The starting design was an 81-residue minibinder modelled against a NUDIX hydrolase from Desulfuromonas.

Target: MDTVDVVTAFIRSHGKILLLQRSQKVGSYRGCWAGVSGYLEQDTALQQALTEIREETGLQATQVALQVEAAVLEVKDSDLNRCWRVHPFLFELDDDTADIHIDWEHDGYQWLDPNNMRQLETVPLLIEAYQRCVGGNDGV

Starting binder: QRLDFTLEIRIRDGRIHLIQRDAEGKILQHMMFEASPEAVELALDFVEEVLRSGGSEAFADFVEFQKRLRALREREAREER

This is the structural model for those sequences.
């Protein structure tokens, strides 16, 4: 089973989080909802998260404020023979008038109440990744 | 309480664009999916359900729309083989 590091960034604005719907044309988790995500290929997970945010949403590093870099979450997917090491991040979007411009690898986006995530078909353990960022004991 | 929002369907380059904005004009969602007669019907059904409820059940309507769209896409993929 291959172990792969990925970043997942949640962007929050006025209590809602941004989720993107993965394209029907991507290699895995087609049509599933996810945070801003990508393979860790840069020197740090934070650098990768900011790169993915710019590429997948058009938001620049100056428009988002890092709130949390949470502990890595391991997610096993036996159907893909893959162990994901997810580096979760929470960013706050300072300007709620900023437009989102999704890339070609996504079919859409939605700002939603985090409590509604469980009603969507998401990538594995997306809710758990979010909970690490806001933590019951650490969300302050 | 009345909800102010817009819900827009555009067809462009073989895709349906479904856009919802709040009263301030901020885009709350923007979905794109391949246009087919059946997909157009699903999008129109979704818009009708949201408008009929005045937006009060919009997320539940969206969840149901997503289930129907997924089923349609799976059927279409099977038929293309």
């Amino acid at each position: 089973m291959d172990t792969v590091d990925v970043v997942t960034a949640f962007i929050r604005s006025h209590g809602k989080i941004l989720l993107l719907q993965r394209s029907q044309k991507v290699g895995s988790y087609r049509g599933c909802w996810a945070g801003v995500s990508g393979y860790l290929e840069q020197d740090t997970a934070l650098q990768q998260a900011l790169t993915e945010i710019r590429e997948e949403t058009g938001l620049q590093a100056t428009q988002v404020a890092l709130q949390v870099e949470a502990a890595v979450l391991e997610v096993k997917d036996s159907d893909l023979n893959r162990c994901w090491r997810v580096h979760p991040f929470l960013f706050e979007l300072d300007d709620d008038t900023a437009d989102i411009h999704i890339d070609w690898e996504h079919d859409g986006y939605q700002w939603l109440d985090p409590n509604n995530m469980r009603q969507l078909e998401t990538v594995p353990l997306l809710i758990e990744a979010y909970q690490r960022c806001v933590g019951g004991n650490d969300g302050v | 309480q009345r909800l102010d929002f817009t819900l827009e369907i555009r067809i462009r380059d073989g895709r349906i664009h479904l856009i919802q904005r709040d009263a301030e004009g901020k885009i709350l969602q923007h979905m794109m999916f391949e246009a087919s007669p059946e997909a157009v019907e699903l999008a129109l059904d979704f818009v009708e359900e949201v408008l009929r409820s005045g937006g009060s059940e919009a997320f539940a309507d969206f969840v149901e729309f997503q289930k129907r769209l997924r089923a349609l896409r799976e059927r279409e993929a099977r038929e293309e083989r």

The binder's third strand lay along a target strand, with backbone hydrogen bonds from Leu28, His30 and Met32 to the target's Trp111, Tyr109 and Asp107, respectively. Its second helix set Phe59 and Phe62 against a largely hydrophobic target patch including Trp33, Leu112 and Leu120, while Gln66 and Arg70 made polar contacts. All structures and binding changes were computed, not measured. Each variant was built on the incumbent, the best design so far, and compared with it.

## Variant 1: L28A, F62Y

Binder Leu28 bonded to the backbone of target Trp111, and Phe62 packed against target Trp33, Gln110 and Leu120. Swapping in L28A and F62Y left a much weaker predicted binder. Ala28 kept the backbone bond, but Tyr62 found no steady contact, perhaps because its hydroxyl suited the patch poorly.

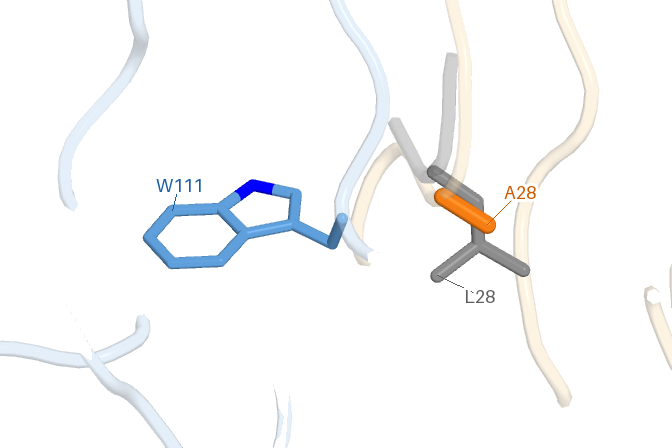
L28A beside target Trp111, with the old side chain gray, the new one orange and target residues blue. These views use one predicted model apiece and draw its polar contacts as dashes; the text counts only contacts that most of the models share.

## Variant 2: F62H, V63Y

F62H replaced the same packed ring, and V63Y enlarged a valine that grazed target Gln119 and Leu120. The model suggested far lower affinity. Neither new residue held a steady contact, and binder Gln66 lost its bond to target Gln21. Histidine was probably too polar a substitute, though the tyrosine may also have interfered.

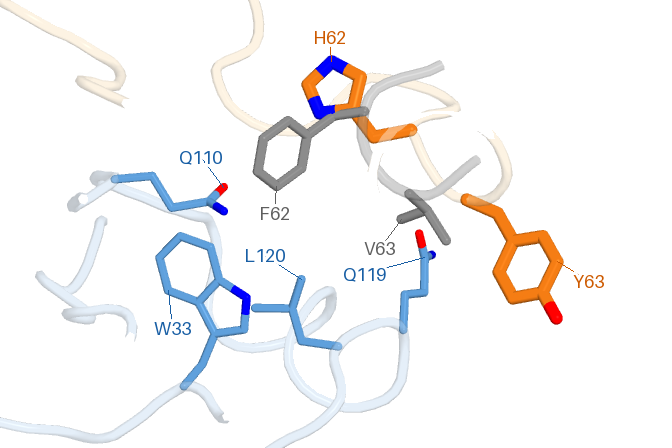
F62H and V63Y with target Trp33, Gln110, Gln119 and Leu120.

## Variant 3: L28G, F62E

L28G removed the side chain opposite target Trp111, and F62E put an acid in place of the ring on target Trp33. With both included, the binder was predicted to fall far behind the incumbent. No reliable pose emerged. Glycine tends to destabilize strands and burying charge is costly, so either could have been responsible.

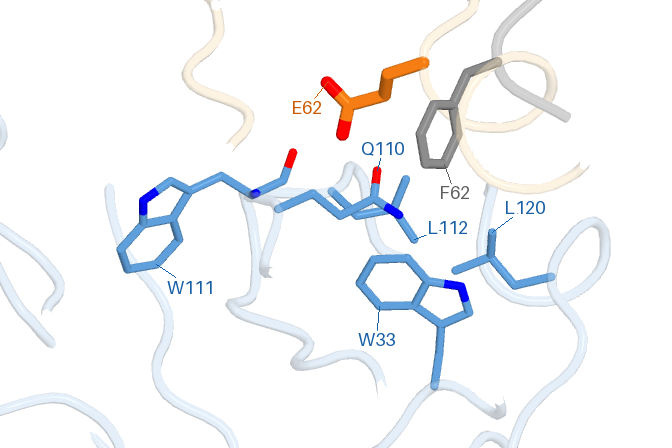
F62E with target Trp33, Gln110, Trp111, Leu112 and Leu120.

## Variant 4: Q29H, M32N

Binder Gln29 rested on target Gln110, and Met32 on target Ile102. The predicted effect of Q29H and M32N was strongly unfavorable. His29 still met Gln110, while Asn32 added a bond to the target's Asp107 backbone but left Ile102 uncovered. Binder Arg15 paired with Asp107 yet also approached target Lys25, so lost packing and charge repulsion may both have mattered.

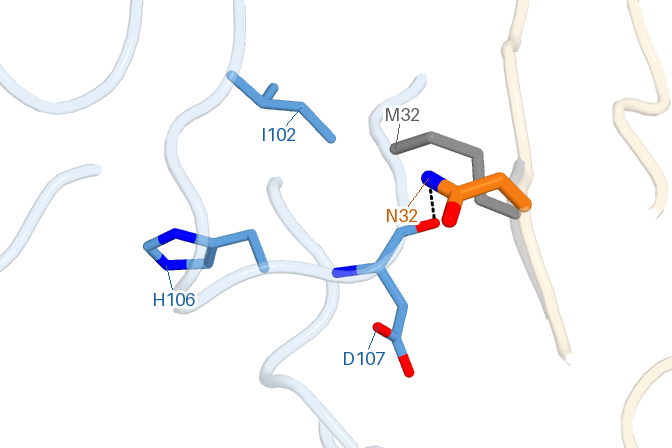
M32N with target Ile102, His106 and Asp107.

## Variant 5: L28G, V63T

L28G, opposite target Trp111, was now paired with V63T, at the fringe of target Gln119 and Leu120. The binder's modelled hold loosened greatly. Both positions kept their contacts, but binder Lys26 left Trp111, and Phe62 left target Trp33 and Gln110. A more flexible strand might have unsettled this packing.

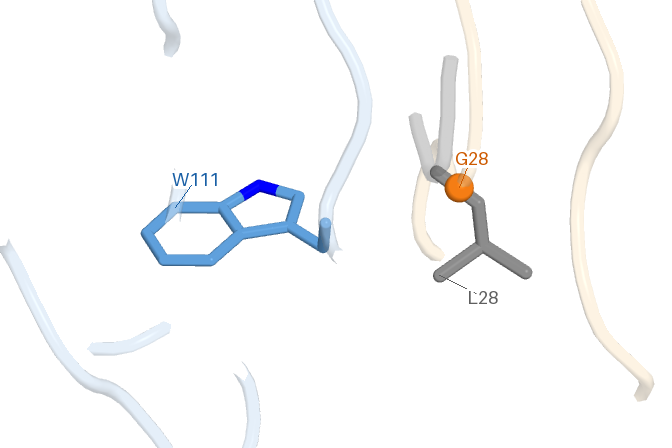
L28G beside target Trp111.

## Variant 6: L28E, F62Y

L28E placed an acid opposite target Trp111, while F62Y again added a hydroxyl to the ring on the hydrophobic patch. The pair left a weaker predicted binder. Glu28 formed a salt bridge with target Lys16, and Tyr62 retained only target Trp33. The bridge may explain why the loss was milder than with L28A and F62Y.

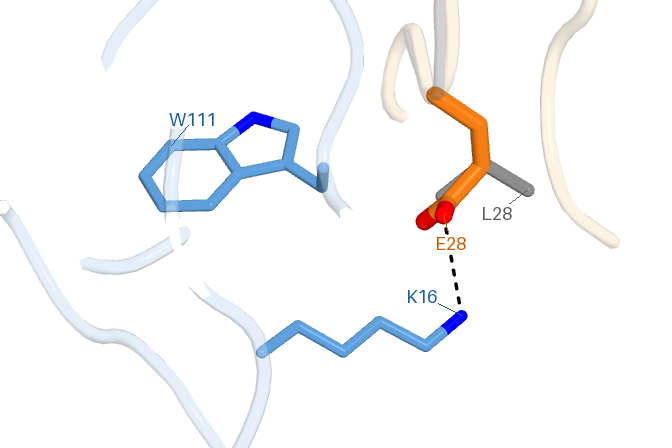
L28E with target Lys16 and Trp111.

## Variant 7: H30A, R70K

Binder His30 packed against target Tyr109, and Arg70 formed a salt bridge with target Glu121. The model put affinity far lower with H30A and R70K. It could not place the binder with confidence. Since lysine preserved the charge, losing the ring was a plausible but unproven cause.

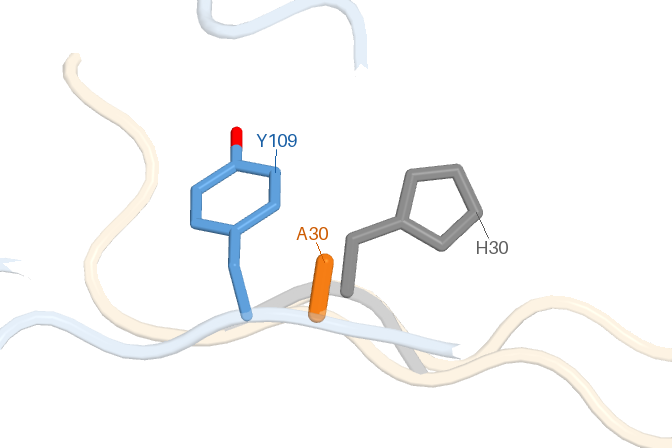
H30A beside target Tyr109.

## Variant 8: K26R, M31V

Binder Lys26 lay on target Trp111, and Met31 touched target Gln21, Trp33 and Gly108. With K26R and M31V, the binder was expected to outbind the incumbent, and both were carried forward. Arg26 formed a salt bridge with target Asp96, Val31 packed on Trp33, and binder Val63 settled against target Gln119. The new charge pair and valine's preference for strands could each have helped.

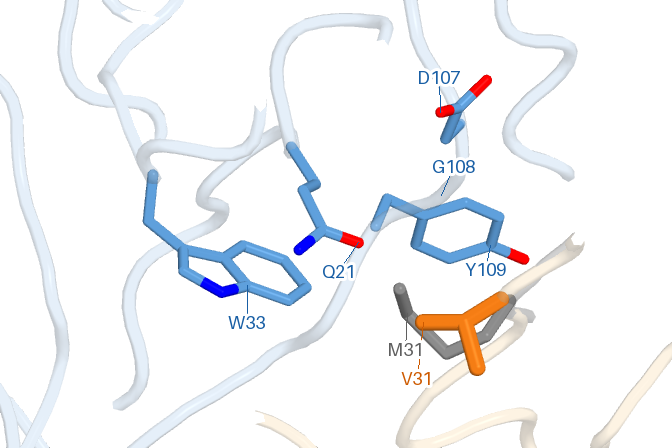
M31V with target Gln21, Trp33, Asp107, Gly108 and Tyr109.

## Variant 9: R26Y, R70Y

Binder Arg26 paired with target Asp96, while Arg70 paired with target Glu121 and bonded to the backbone of target Arg30 and Gly31. R26Y with R70Y was computed to be strongly unfavorable. Tyr26 moved to target His14, and Tyr70 to target Gln24 and Gly31. This packing apparently could not offset the lost salt bridges and thinner contact elsewhere.

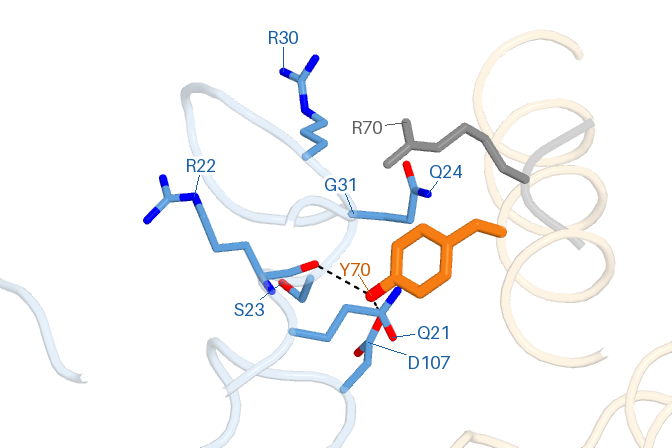
R70Y with target residues including Gln21, Gln24, Arg30 and Gly31.

## Variant 10: V63L, R70T

V63L enlarged the residue on target Gln119, and R70T shortened the one reaching target Glu121. The predicted hold loosened sharply. The binder shifted: Leu63 only brushed the target, Thr70 bonded to target Gln21, and binder Gln29 and Val31 lost their packing. The displacement probably contributed to the loss.

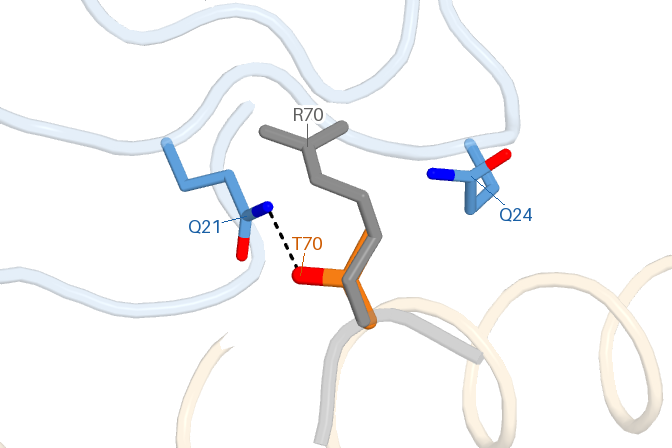
R70T with target Gln21 and Gln24, the old binder being laid onto the new pose.

## Variant 11: F62L, R70K

Binder Phe62 rested on target Trp33, and Arg70 engaged target Glu121 and the backbone of target Arg30 and Gly31. Swapping in F62L and R70K gave a far weaker predicted binder. Lys70 kept only the salt bridge, Leu62 made no lasting contact, and binder Phe59 left target Leu112 and Asn116. Leucine may have been too small to support this packing.

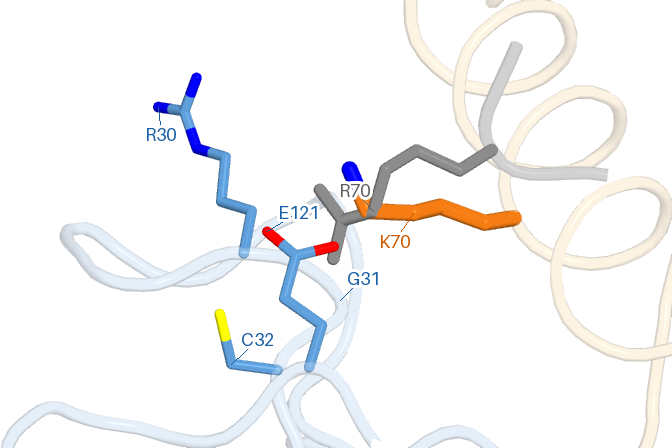
R70K with target Arg30, Gly31, Cys32 and Glu121.

## Variant 12: R15E, V63I

In the incumbent, Arg15 formed a salt bridge with target Asp107, and Val63 touched target Gln119. The model suggested that R15E and V63I lowered affinity. Ile63 additionally reached target Leu120, but Glu15 had no steady partner. Reversing the charge near an aspartate probably outweighed the extra packing.

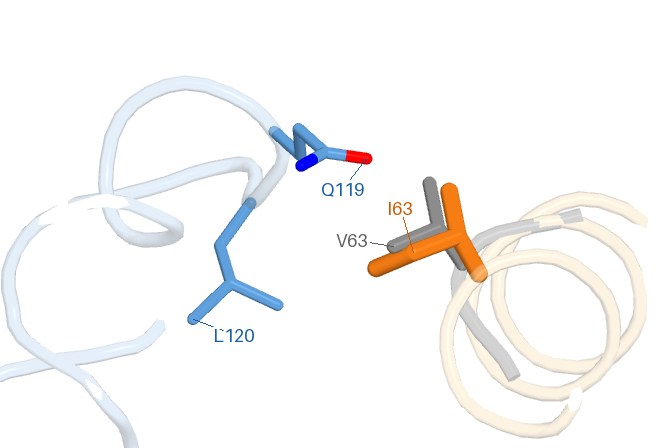
V63I with target Gln119 and Leu120.

## Variant 13: V31T, R70G

V31T added polarity against target Trp33, and R70G removed the side chain paired with target Glu121. The binder was predicted to track the incumbent closely, and neither mutation was kept. Gly70 lost its contacts and Thr31 made only glancing ones, but binder Gln66 reached Trp33, and Arg73 engaged target Gln21 and Asp107. These may have compensated, although similar contacts appeared in poorer variants. Arg70 was evidently dispensable here.

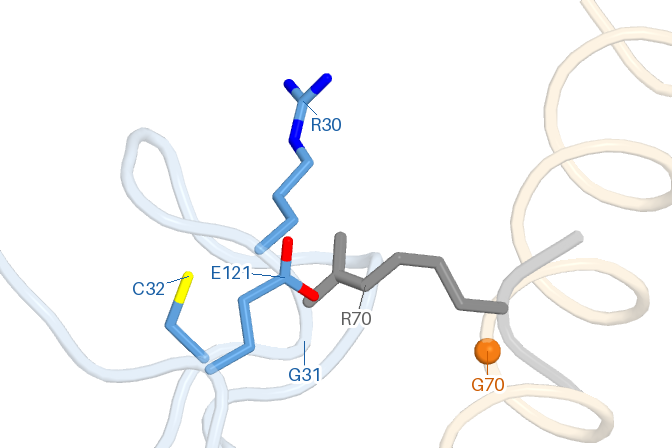
R70G with target Arg30, Gly31, Cys32 and Glu121.

## Variant 14: H30Y, M32H

Binder His30 packed on target Tyr109, and Met32 on target Ile102 and Asp107. H30Y with M32H was computed to be favorable, and this variant became the incumbent. Tyr30 covered both Tyr109 and Ile102, while His32 stayed on Asp107 and bonded to the backbone of target His106. The larger ring seemingly took over methionine's hydrophobic role, which M32N had left unfilled.

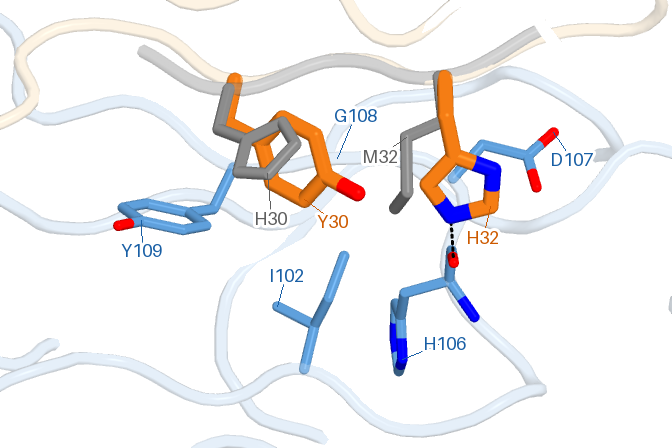
M32H and H30Y with target Ile102, His106, Asp107, Gly108 and Tyr109.

## Variant 15: R26Q, V63Y

In this incumbent, Arg26 only skimmed target His14 and Asp96, and Val63 packed on target Gln119. With R26Q and V63Y, the modelled hold loosened greatly. Gln26 remained peripheral, and Tyr63 bonded to the Gln119 backbone, but binder Val31 left target Trp33. Lost charge or added bulk could have been responsible; the contacts did not settle which.

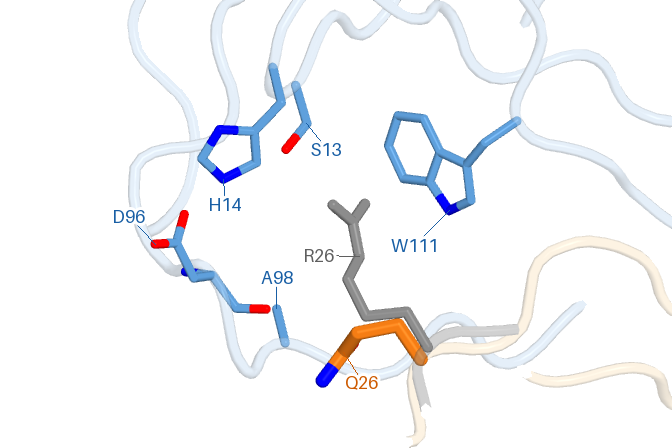
R26Q with target residues including His14, Asp96 and Ala98.

## Variant 16: L28T, F59T

Binder Leu28 paired with target Trp111, and Phe59 spanned target Leu112, Asn116, Gln119 and Leu120. Introducing L28T and F59T left a much weaker predicted binder. Thr28 preserved the backbone bond, whereas Thr59 reached only Asn116. Uncovering the target's leucines was the likelier cause.

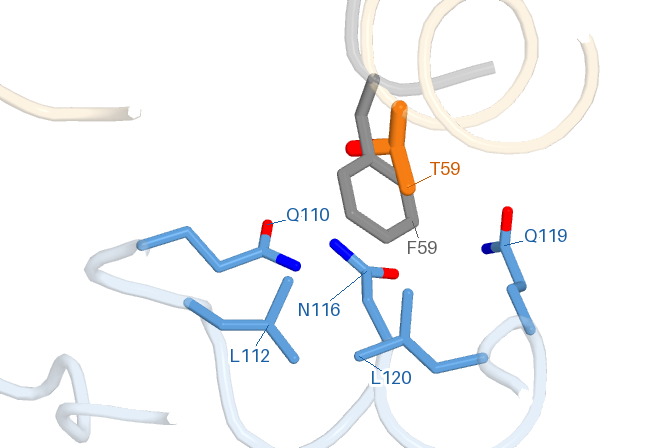
F59T with target Gln110, Leu112, Asn116, Gln119 and Leu120.

## Variant 17: Q29L, R52A

Binder Gln29 packed on and hydrogen-bonded to target Gln110, whereas Arg52, in the first helix, had no steady target contact. The model suggested higher affinity with Q29L and R52A, and both were retained. Leu29 kept only the packing, Ala52 stayed out of contact, and binder His32 lost its bond to target His106. The contacts did not explain the gain.

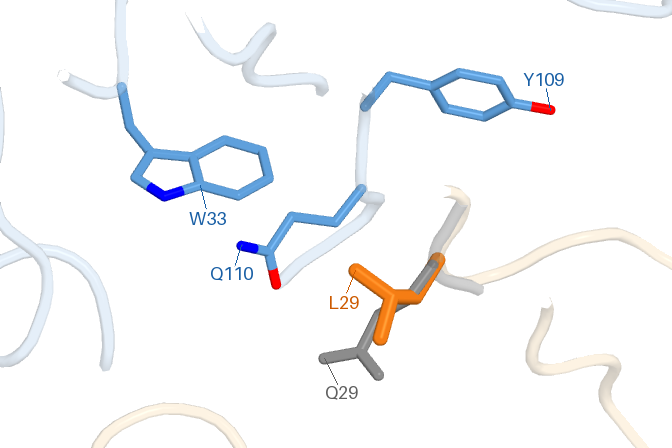
Q29L with target Trp33, Tyr109 and Gln110.

## Variant 18: R26S, F62V

Binder Arg26 was now salt-bridged to target Asp96, and Phe62 lay on target Trp33. With R26S and F62V included, the binder was expected to underperform the incumbent. Ser26 lost contact, Val62 barely reached target Gln110, and binder Val31 also left Trp33. Both replacements were probably too short for their former partners.

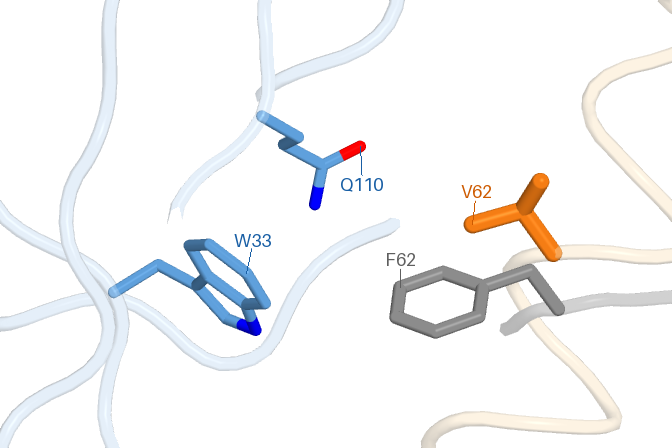
F62V with target Trp33 and Gln110.

## The final design and the target's preferences

Variant 17 was the best overall, carrying K26R, Q29L, H30Y, M31V, M32H and R52A. It had a confidently modelled interface and was predicted to bind far better than the starting design.

Final binder: QRLDFTLEIRIRDGRIHLIQRDAEGRILLYVHFEASPEAVELALDFVEEVLASGGSEAFADFVEFQKRLRALREREAREER

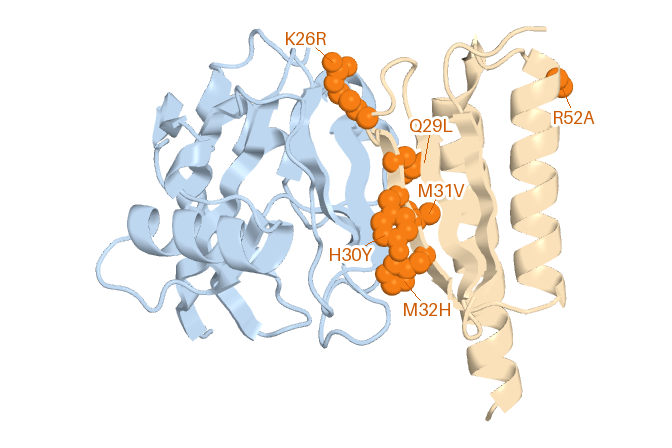
The final complex, with the target pale blue, the binder pale orange and side chains differing from the start as orange spheres.

Because mutations came in pairs, preferences at single positions remained inferences. The predictions favored a binder strand paired through positions 28, 30 and 32 with target Trp111, Tyr109 and Asp107. Along it they favored leucine at 28 and 29, tyrosine at 30 to cover target Tyr109 and Ile102, valine at 31 against target Trp33, and histidine at 32. Arginines at binder positions 15 and 26 complemented target Asp107 and Asp96.

On the binder's helix, the predictions favored phenylalanine at 59 over target Leu112 and Leu120, phenylalanine at 62 against Trp33, and a compact valine at 63. Gln66 and Arg70 supplied polar contacts, though Arg70 was not essential. The changes to avoid were those seen only in weaker predicted binders: smaller or more polar residues at 59 and 62, added bulk at 63, glycine or alanine at 28 or alanine at 30, and loss of the positive charges facing the target's aspartates.